The problem posed by this site was one of mixed chemistry on a helical surface. The target was a cytochrome c oxidase subunit from a haptophyte alga, part of the enzyme that reduces oxygen at the end of the respiratory chain. Its helices presented a greasy strip (A25, F26, A29 and L47) bordered by polar and acidic residues (Q32, D36, N37, D46) and two histidines, H22 and H50. A binder therefore had to cover hydrophobic surface while satisfying the charged and polar groups beside it. No binding was measured in this work: the structures and the effects of every edit alike were computed by a structure prediction model.

The target chain was: MEVELKTAPVDKRFSNTNQARHCYAFYNAYHQCLHDNDGDTSACFDLKRHYASLCPTKWVESWDEQRENGTYAGPVPGEKKAEAHAH

The binder was a nanobody, numbered sequentially along its chain, and the first parent was: DVQLVESGGGLVHPGGSLRLSCAASGRTGTILIKGWFRQAPGKDREFVAAINPYVGITYYADSVQGRFTISRDNDKNSVYLQMNSLKPEDTAVYYCAAARRLLSEFRVEDFDYWGRGTQVTVSS

A model of the two together, with the target as the first chain:
Amino acid sequence: MEVELKTAPVDKRFSNTNQARHCYAFYNAYHQCLHDNDGDTSACFDLKRHYASLCPTKWVESWDEQRENGTYAGPVPGEKKAEAHAH
Amino acid sequence: DVQLVESGGGLVHPGGSLRLSCAASGRTGTILIKGWFRQAPGKDREFVAAINPYVGITYYADSVQGRFTISRDNDKNSVYLQMNSLKPEDTAVYYCAAARRLLSEFRVEDFDYWGRGTQVTVSS
Repeated sequence: MEVELKTAPVDKRFSNTNQARHCYAFYNAYHQCLHDNDGDTSACFDLKRHYASLCPTKWVESWDEQRENGTYAGPVPGEKKAEAHAH
Repeated sequence: DVQLVESGGGLVHPGGSLRLSCAASGRTGTILIKGWFRQAPGKDREFVAAINPYVGITYYADSVQGRFTISRDNDKNSVYLQMNSLKPEDTAVYYCAAARRLLSEFRVEDFDYWGRGTQVTVSS
């Protein structure tokens, strides 16, 4: 597994570390797929179904809210971060 | 509509190495699994390796585990198969394949797009 967990720390209430890394990776992959396919949800549905089966509902709700508010710390497709360029 | 083009096949002695490339073009964003199959003379096409281009999870047939490495370059819409410690039984036509669905088993019928194949021959 080459994908690293970026913003959602392992929650010890969920003792399954591989599941948490897969959850985060597939959540981000879904949104990258939407970006690459001009928002075509049907083309990306398998990725959504996969993370929905792995991720705690509260994590997804929080990440969705953060993306809507512009505060999501993970990758946001198509967005350039000015501070990343300055490093 | 996706097109796949393989390259890098050839003749090599036992113990040698080859690197196969597969370039994809067209609506490549719909591809959720990319992989390699091979077909030796008189045998069925068999799975070799696969990768999920969005997350990078890799899969290998038991017969190649530890000797072959699949990798991706998403900027070039390409996947690669590094084949080390080649054996005569690796002799086959190698096909690049792509699927629009996530797969847990890698069967020929589950892949939507196929390349034309590239010959790999391992012989003294």

In this parent, three loops of the binder met the target. CDR1 contributed R27, in a salt bridge with D40, G29, whose backbone hydrogen-bonded to N37, and L32, which lay against L47. CDR2 contributed Y54, V55 and I57, and CDR3 contributed L102, which covered D46, L47 and H50 and made a backbone hydrogen bond to D46.

The first mutant carried Y54Q. In the parent, Y54 in CDR2 lay over A29, Q32, C33 and L47 of the target and hydrogen-bonded to D36. Relative to the parent, binding was predicted to deteriorate severely, and the edit was dropped. The model settled on no reliable placement for Q54, so its contacts could not be read. Glutamine is polar but has no aromatic ring, and the loss of that surface probably mattered.

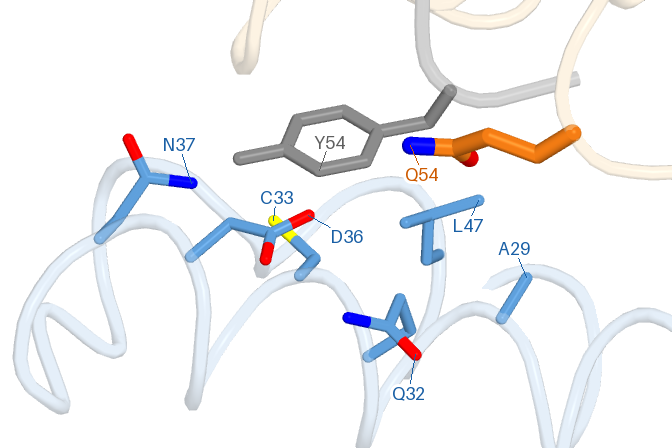
Close-up of Y54Q, with the old side chain in gray, the new one in orange and target residues A29, Q32, C33, D36, N37 and L47 in blue. The close-ups each come from a single predicted structure, whose polar contacts are dashed; only those that persist from model to model count as bonds in the text.

The second mutant carried N52Y, also in CDR2. N52 had made only marginal contact with F26 and L47 of the target. Binding after N52Y was, tentatively, predicted to be improved, and the mutant became the new parent. Y52 now lay against F26. The likely reason was that an aromatic side chain suited a phenylalanine better than a small polar amide did.

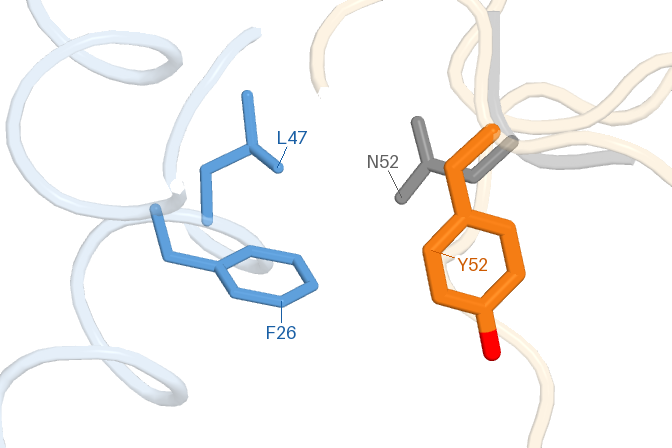
Close-up of N52Y, with target residues F26 and L47.

The third mutant combined I33T and K34R, both in CDR1. Neither I33 nor K34 had held a lasting contact with the target. Carrying the two edits, the binder was expected to attach more firmly, and both were kept in the next parent. T33 and R34 made no lasting contact either, so the interface did not explain the gain. An indirect effect on the loop was possible, but nothing in the contacts demonstrated it, and the pair could not be separated here.

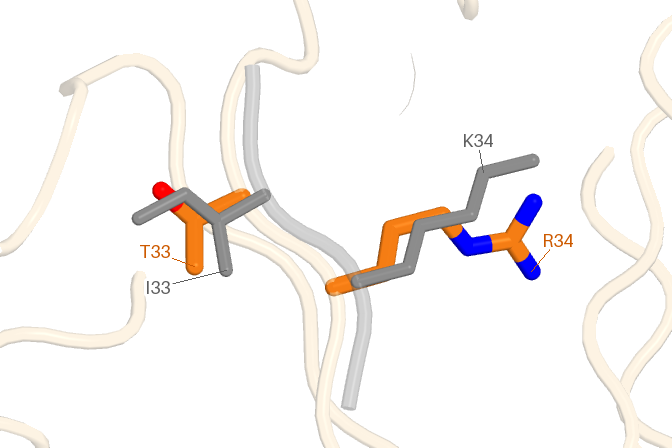
Close-up of I33T and K34R, with no target residue close enough to be drawn.

The fourth mutant combined G29V and T30F in CDR1. G29 had donated no side chain to the interface, only its backbone hydrogen bond to N37, while T30 had skirted the same target residue. Owing to the two edits, the complex was predicted to weaken, and the parent was retained. V29 kept the backbone hydrogen bond and added contact with D36 and N37, whereas F30 only grazed N37 and A43. The binder also shifted on the target. The added contacts did not account for the loss; the shift may have.

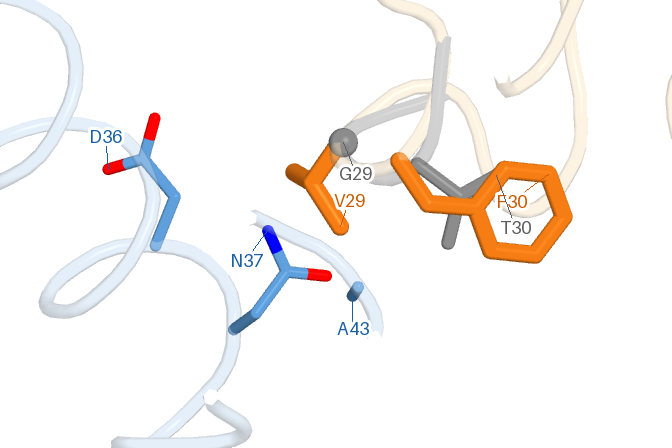
Close-up of G29V and T30F, the old binder laid onto the new pose, with target residues D36, N37 and A43.

The fifth mutant joined I57H in CDR2 to L102E in CDR3. In the parent, I57 rested on H22 and F26, and L102 covered F26, D46, L47 and H50 while its backbone hydrogen-bonded to D46. When both edits were introduced, binding was predicted to decline sharply, and neither was kept. No trustworthy placement emerged for H57 or E102. A glutamate set beside the acidic D46 would probably have been repelled, although the share of each edit remained unknown.

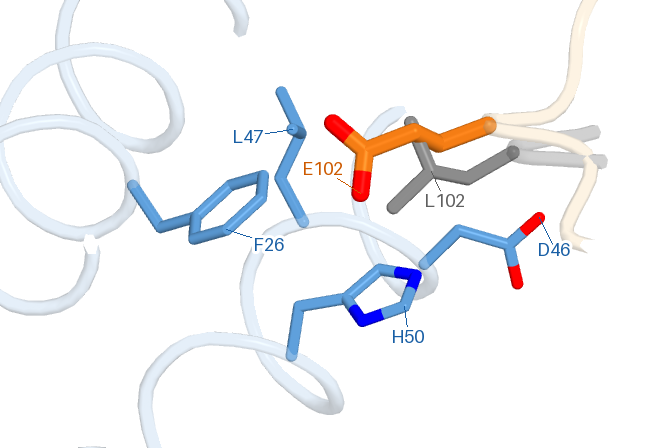
Close-up of L102E, with target residues F26, D46, L47 and H50.

The sixth mutant paired G29V with Y52N, the latter restoring the original asparagine. G29 made its backbone hydrogen bond to N37, and Y52 lay against F26. Relative to the parent, binding was predicted to be much poorer, and the parent stood. V29 again touched D36 and N37 and kept the backbone hydrogen bond, but N52 merely brushed L47, and V55 lost its contact with A25. The missing aromatic contact with F26 was a plausible cause, in keeping with the earlier gain from N52Y, though G29V may have contributed.

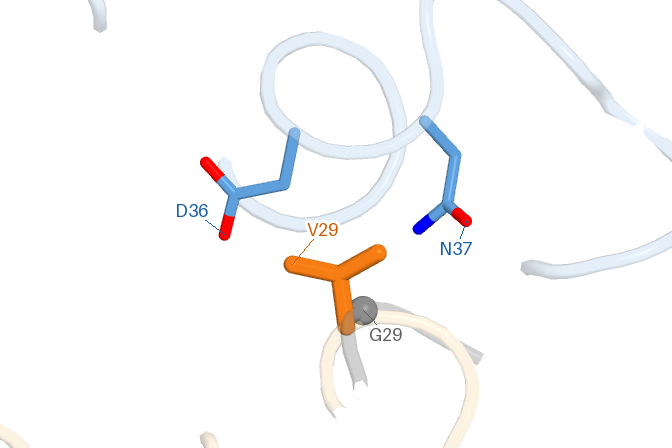
Close-up of G29V, with target residues D36 and N37.

The seventh mutant combined Y54L and L102I. Y54 still covered A29, Q32, C33 and L47 and hydrogen-bonded to D36; L102 still spanned F26, D46, L47 and H50, with its backbone bonded to D46. Binding after these edits was, tentatively, predicted to be greatly reduced, and both were discarded. Neither new residue was placed with confidence. Leucine is hydrophobic but has no hydroxyl with which to replace the hydrogen bond to D36, which may have contributed; the effect of L102I could not be told apart.

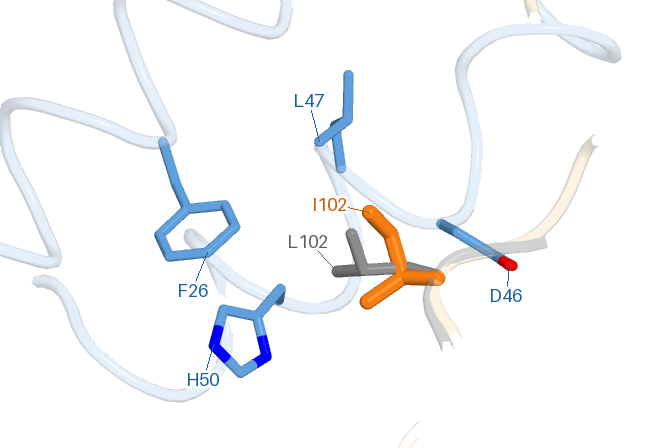
Close-up of L102I, the mutant laid onto the parent's pose, with target residues F26, D46, L47 and H50.

The eighth mutant carried Y54N alone, again replacing the tyrosine that touched A29, Q32, C33 and L47 and hydrogen-bonded to D36. Carrying Y54N, the binder was expected to attach far less firmly, and the parent was unchanged. N54 retained only slight contact with A29 and L47, and the whole pose moved. Asparagine was probably too small to fill the space left by the tyrosine.

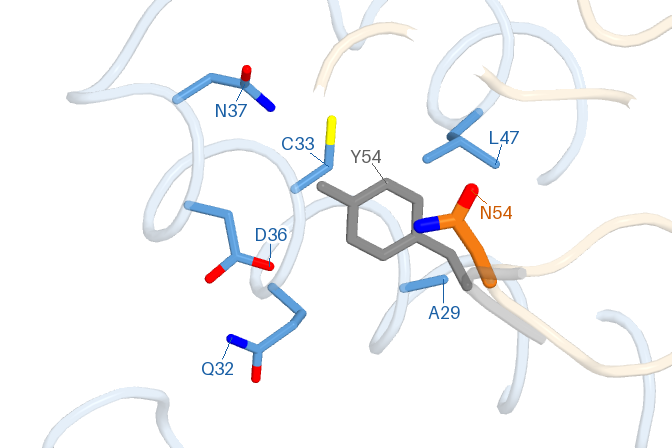
Close-up of Y54N, with target residues A29, Q32, C33, D36, N37 and L47.

The ninth mutant carried R34K, which returned the original lysine to CDR1 while leaving T33 in place. R34 had no lasting contact with the target. With R34K, the complex was predicted to hold about as before, and the parent was kept. K34 likewise made no lasting contact, and both residues are positively charged. The result suggested that the earlier gain from I33T and K34R did not depend on the arginine, and left T33 as the likelier contributor.

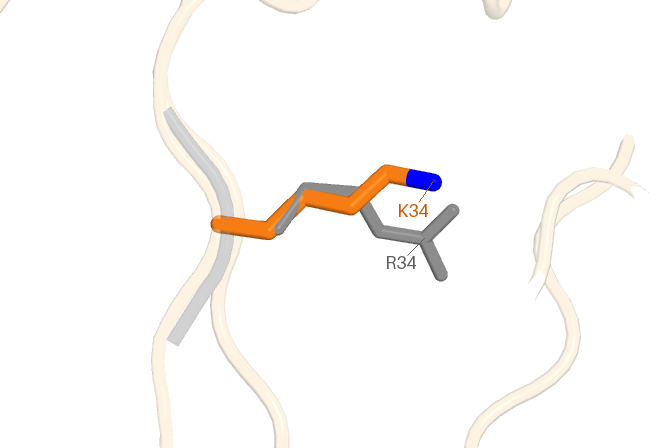
Close-up of R34K, with no target residue close enough to be drawn.

The tenth mutant carried V55A in CDR2, where V55 had rested on A25 and F26. When V55A was introduced into the parent, predicted binding held roughly steady, and the edit was not carried forward. A55 kept its contact with F26 but lost the one with A25. Both side chains are small and nonpolar, which may be why the change was tolerated.

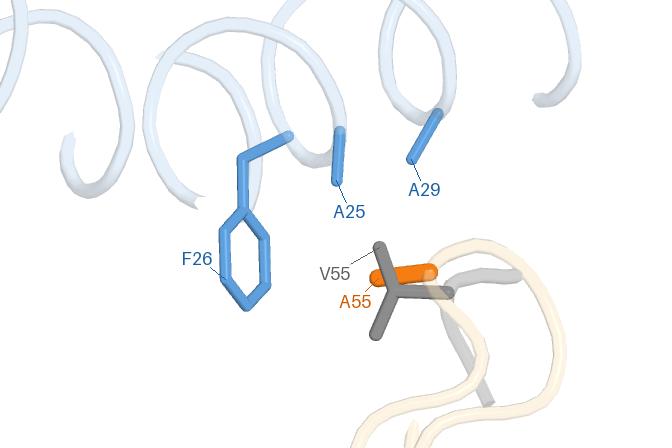
Close-up of V55A, with target residues A25, F26 and A29.

The eleventh mutant combined Y54Q with G56F. Y54 made its usual contacts with A29, Q32, C33 and L47 and its hydrogen bond to D36, while G56 had no lasting contact. Relative to the parent, binding was predicted to be far weaker, and neither edit was kept. Q54 only grazed A29, F56 only grazed H87, and the pose shifted. The new phenylalanine evidently did not make up for the lost tyrosine contacts, in line with the result for Y54Q alone.

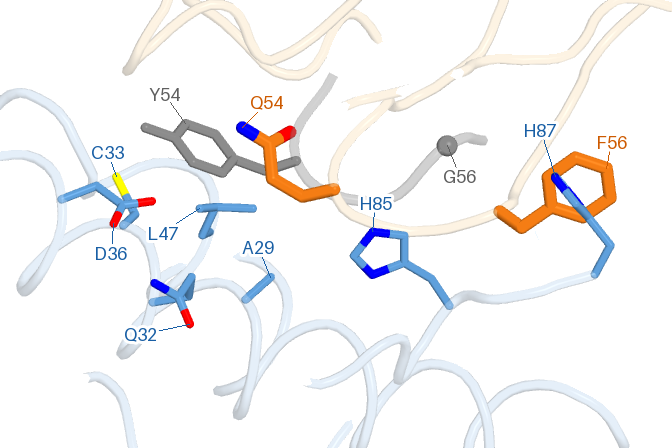
Close-up of Y54Q and G56F, with target residues A29, Q32, C33, D36, L47, H85 and H87.

The twelfth mutant combined Y52R and P53T. Y52 lay against F26, and P53 had no lasting contact. Binding after the two edits was, tentatively, predicted to be much reduced, and the parent was retained. R52 made slight contact with F26 and H50, and T53 made none that lasted. Arginine is long but charged, and it probably replaced the aromatic contact poorly; a separate effect of P53T could not be excluded.

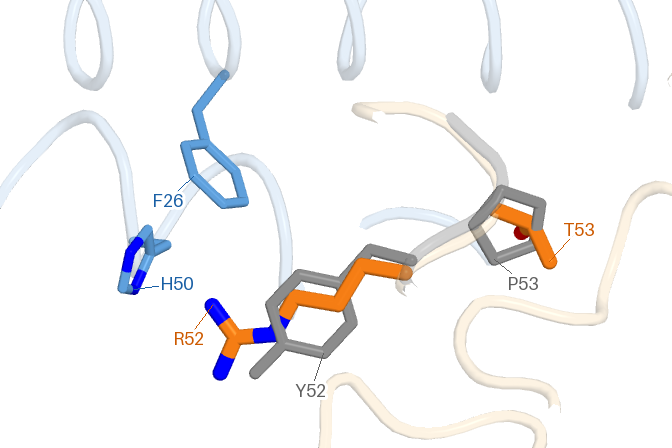
Close-up of Y52R and P53T, with target residues F26 and H50.

The thirteenth mutant combined G29D and Y52E. G29 supplied the backbone hydrogen bond to N37, and Y52 the contact with F26. Carrying both edits, the binder was expected to attach far less firmly, and they were rejected. Neither acidic residue was placed reliably. Two added negative charges probably suited a surface containing D36 and D46 badly, but the individual contributions were not resolved.

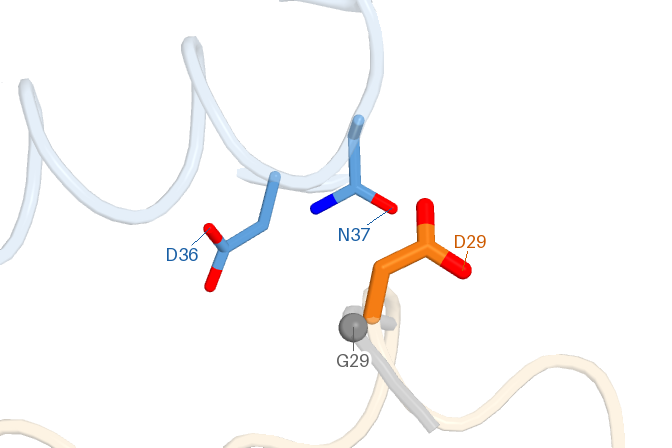
Close-up of G29D, the mutant laid onto the parent's pose, with target residues D36 and N37.

The fourteenth mutant carried R101K in CDR3, where R101 contacted D46 and formed a salt bridge with it. Under this edit, the complex was predicted to remain about as strong as before, and the parent stayed in place. K101 only skimmed D46, and the salt bridge was no longer seen. The retained positive charge near D46 may have softened the loss.

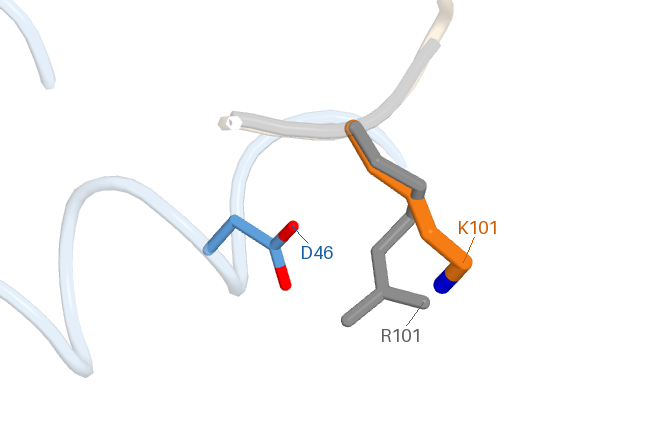
Close-up of R101K, with target residue D46.

The fifteenth mutant combined R27Y and L102K. R27 no longer had a lasting contact in this parent, its original salt bridge with D40 having gone; L102 covered F26, D46, L47 and H50 and made its backbone hydrogen bond to D46. When the two edits were introduced, binding was predicted to decline, and the parent was kept. Y27 made no lasting contact. K102 kept everything except L47, while T30 gained contact with A43 and Y54 a hydrogen bond to N37. A charged lysine was probably a poorer partner for the greasy L47, though R27Y was not tested alone.

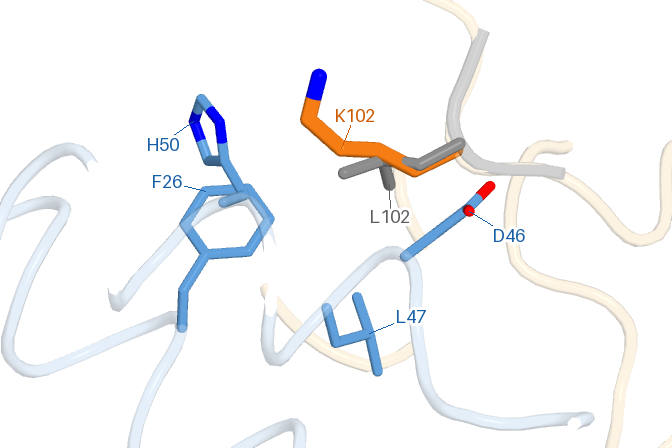
Close-up of L102K, with target residues F26, D46, L47 and H50.

The sixteenth mutant combined R27A and Y54D. R27 had no lasting contact, and Y54 held A29, Q32, C33 and L47 together with the hydrogen bond to D36. Relative to the parent, binding was predicted to deteriorate severely, and both edits were dropped. Neither residue was placed with confidence. An aspartate near D36 would probably have met like charge, and it lacked the ring of tyrosine.

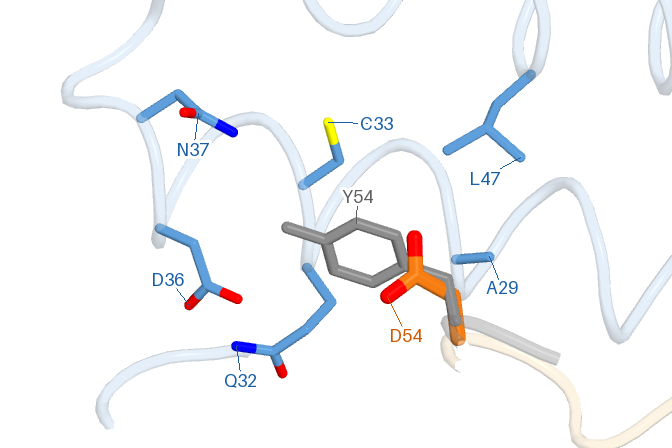
Close-up of Y54D, the mutant laid onto the parent's pose, with target residues A29, Q32, C33, D36, N37 and L47.

The best design was therefore the parent carrying N52Y, I33T and K34R, which was predicted to bind far better than the starting nanobody: DVQLVESGGGLVHPGGSLRLSCAASGRTGTILTRGWFRQAPGKDREFVAAIYPYVGITYYADSVQGRFTISRDNDKNSVYLQMNSLKPEDTAVYYCAAARRLLSEFRVEDFDYWGRGTQVTVSS

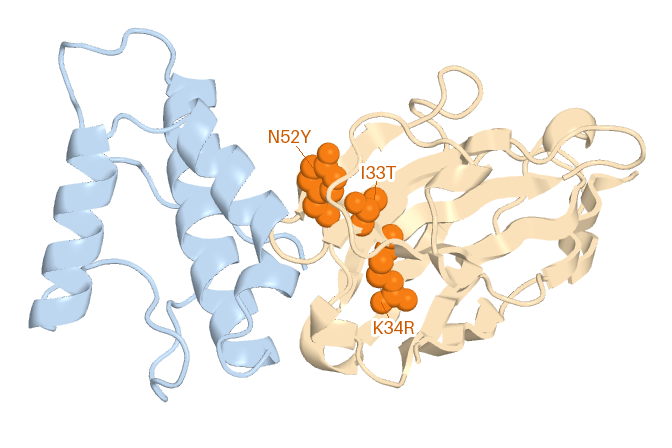
The whole final complex, with the target in pale blue, the binder in pale orange and the side chains that differ from the start as orange spheres.

Taken together, the predictions favored a binder that met this target with aromatic and aliphatic side chains from CDR2 and CDR3. Position 54 was the clearest requirement. It called for tyrosine, which combined a broad contact over A29, Q32, C33 and L47 with a hydrogen bond to D36; glutamine and asparagine each failed alone, and leucine and aspartate failed in company with other edits. Position 52 favored an aromatic residue against F26: tyrosine helped on its own, while asparagine, arginine and glutamate all accompanied large losses. Position 55 needed only a small nonpolar side chain, since valine and alanine were predicted to be nearly equivalent.

At position 102, leucine was the safest choice beside F26, L47 and H50, although isoleucine, glutamate and lysine were tried only with companions. The same doubt applied to isoleucine at 57 and to glycine at 29, whose backbone hydrogen bond to N37 survived a change to valine. At 101 a positive charge facing D46 was kept in both versions tried, and arginine and lysine served about equally. Threonine at 33 appeared useful for reasons the contacts did not show. What the predictions advised against was replacing the tyrosines with small or charged residues, and adding acidic side chains near D36 and D46.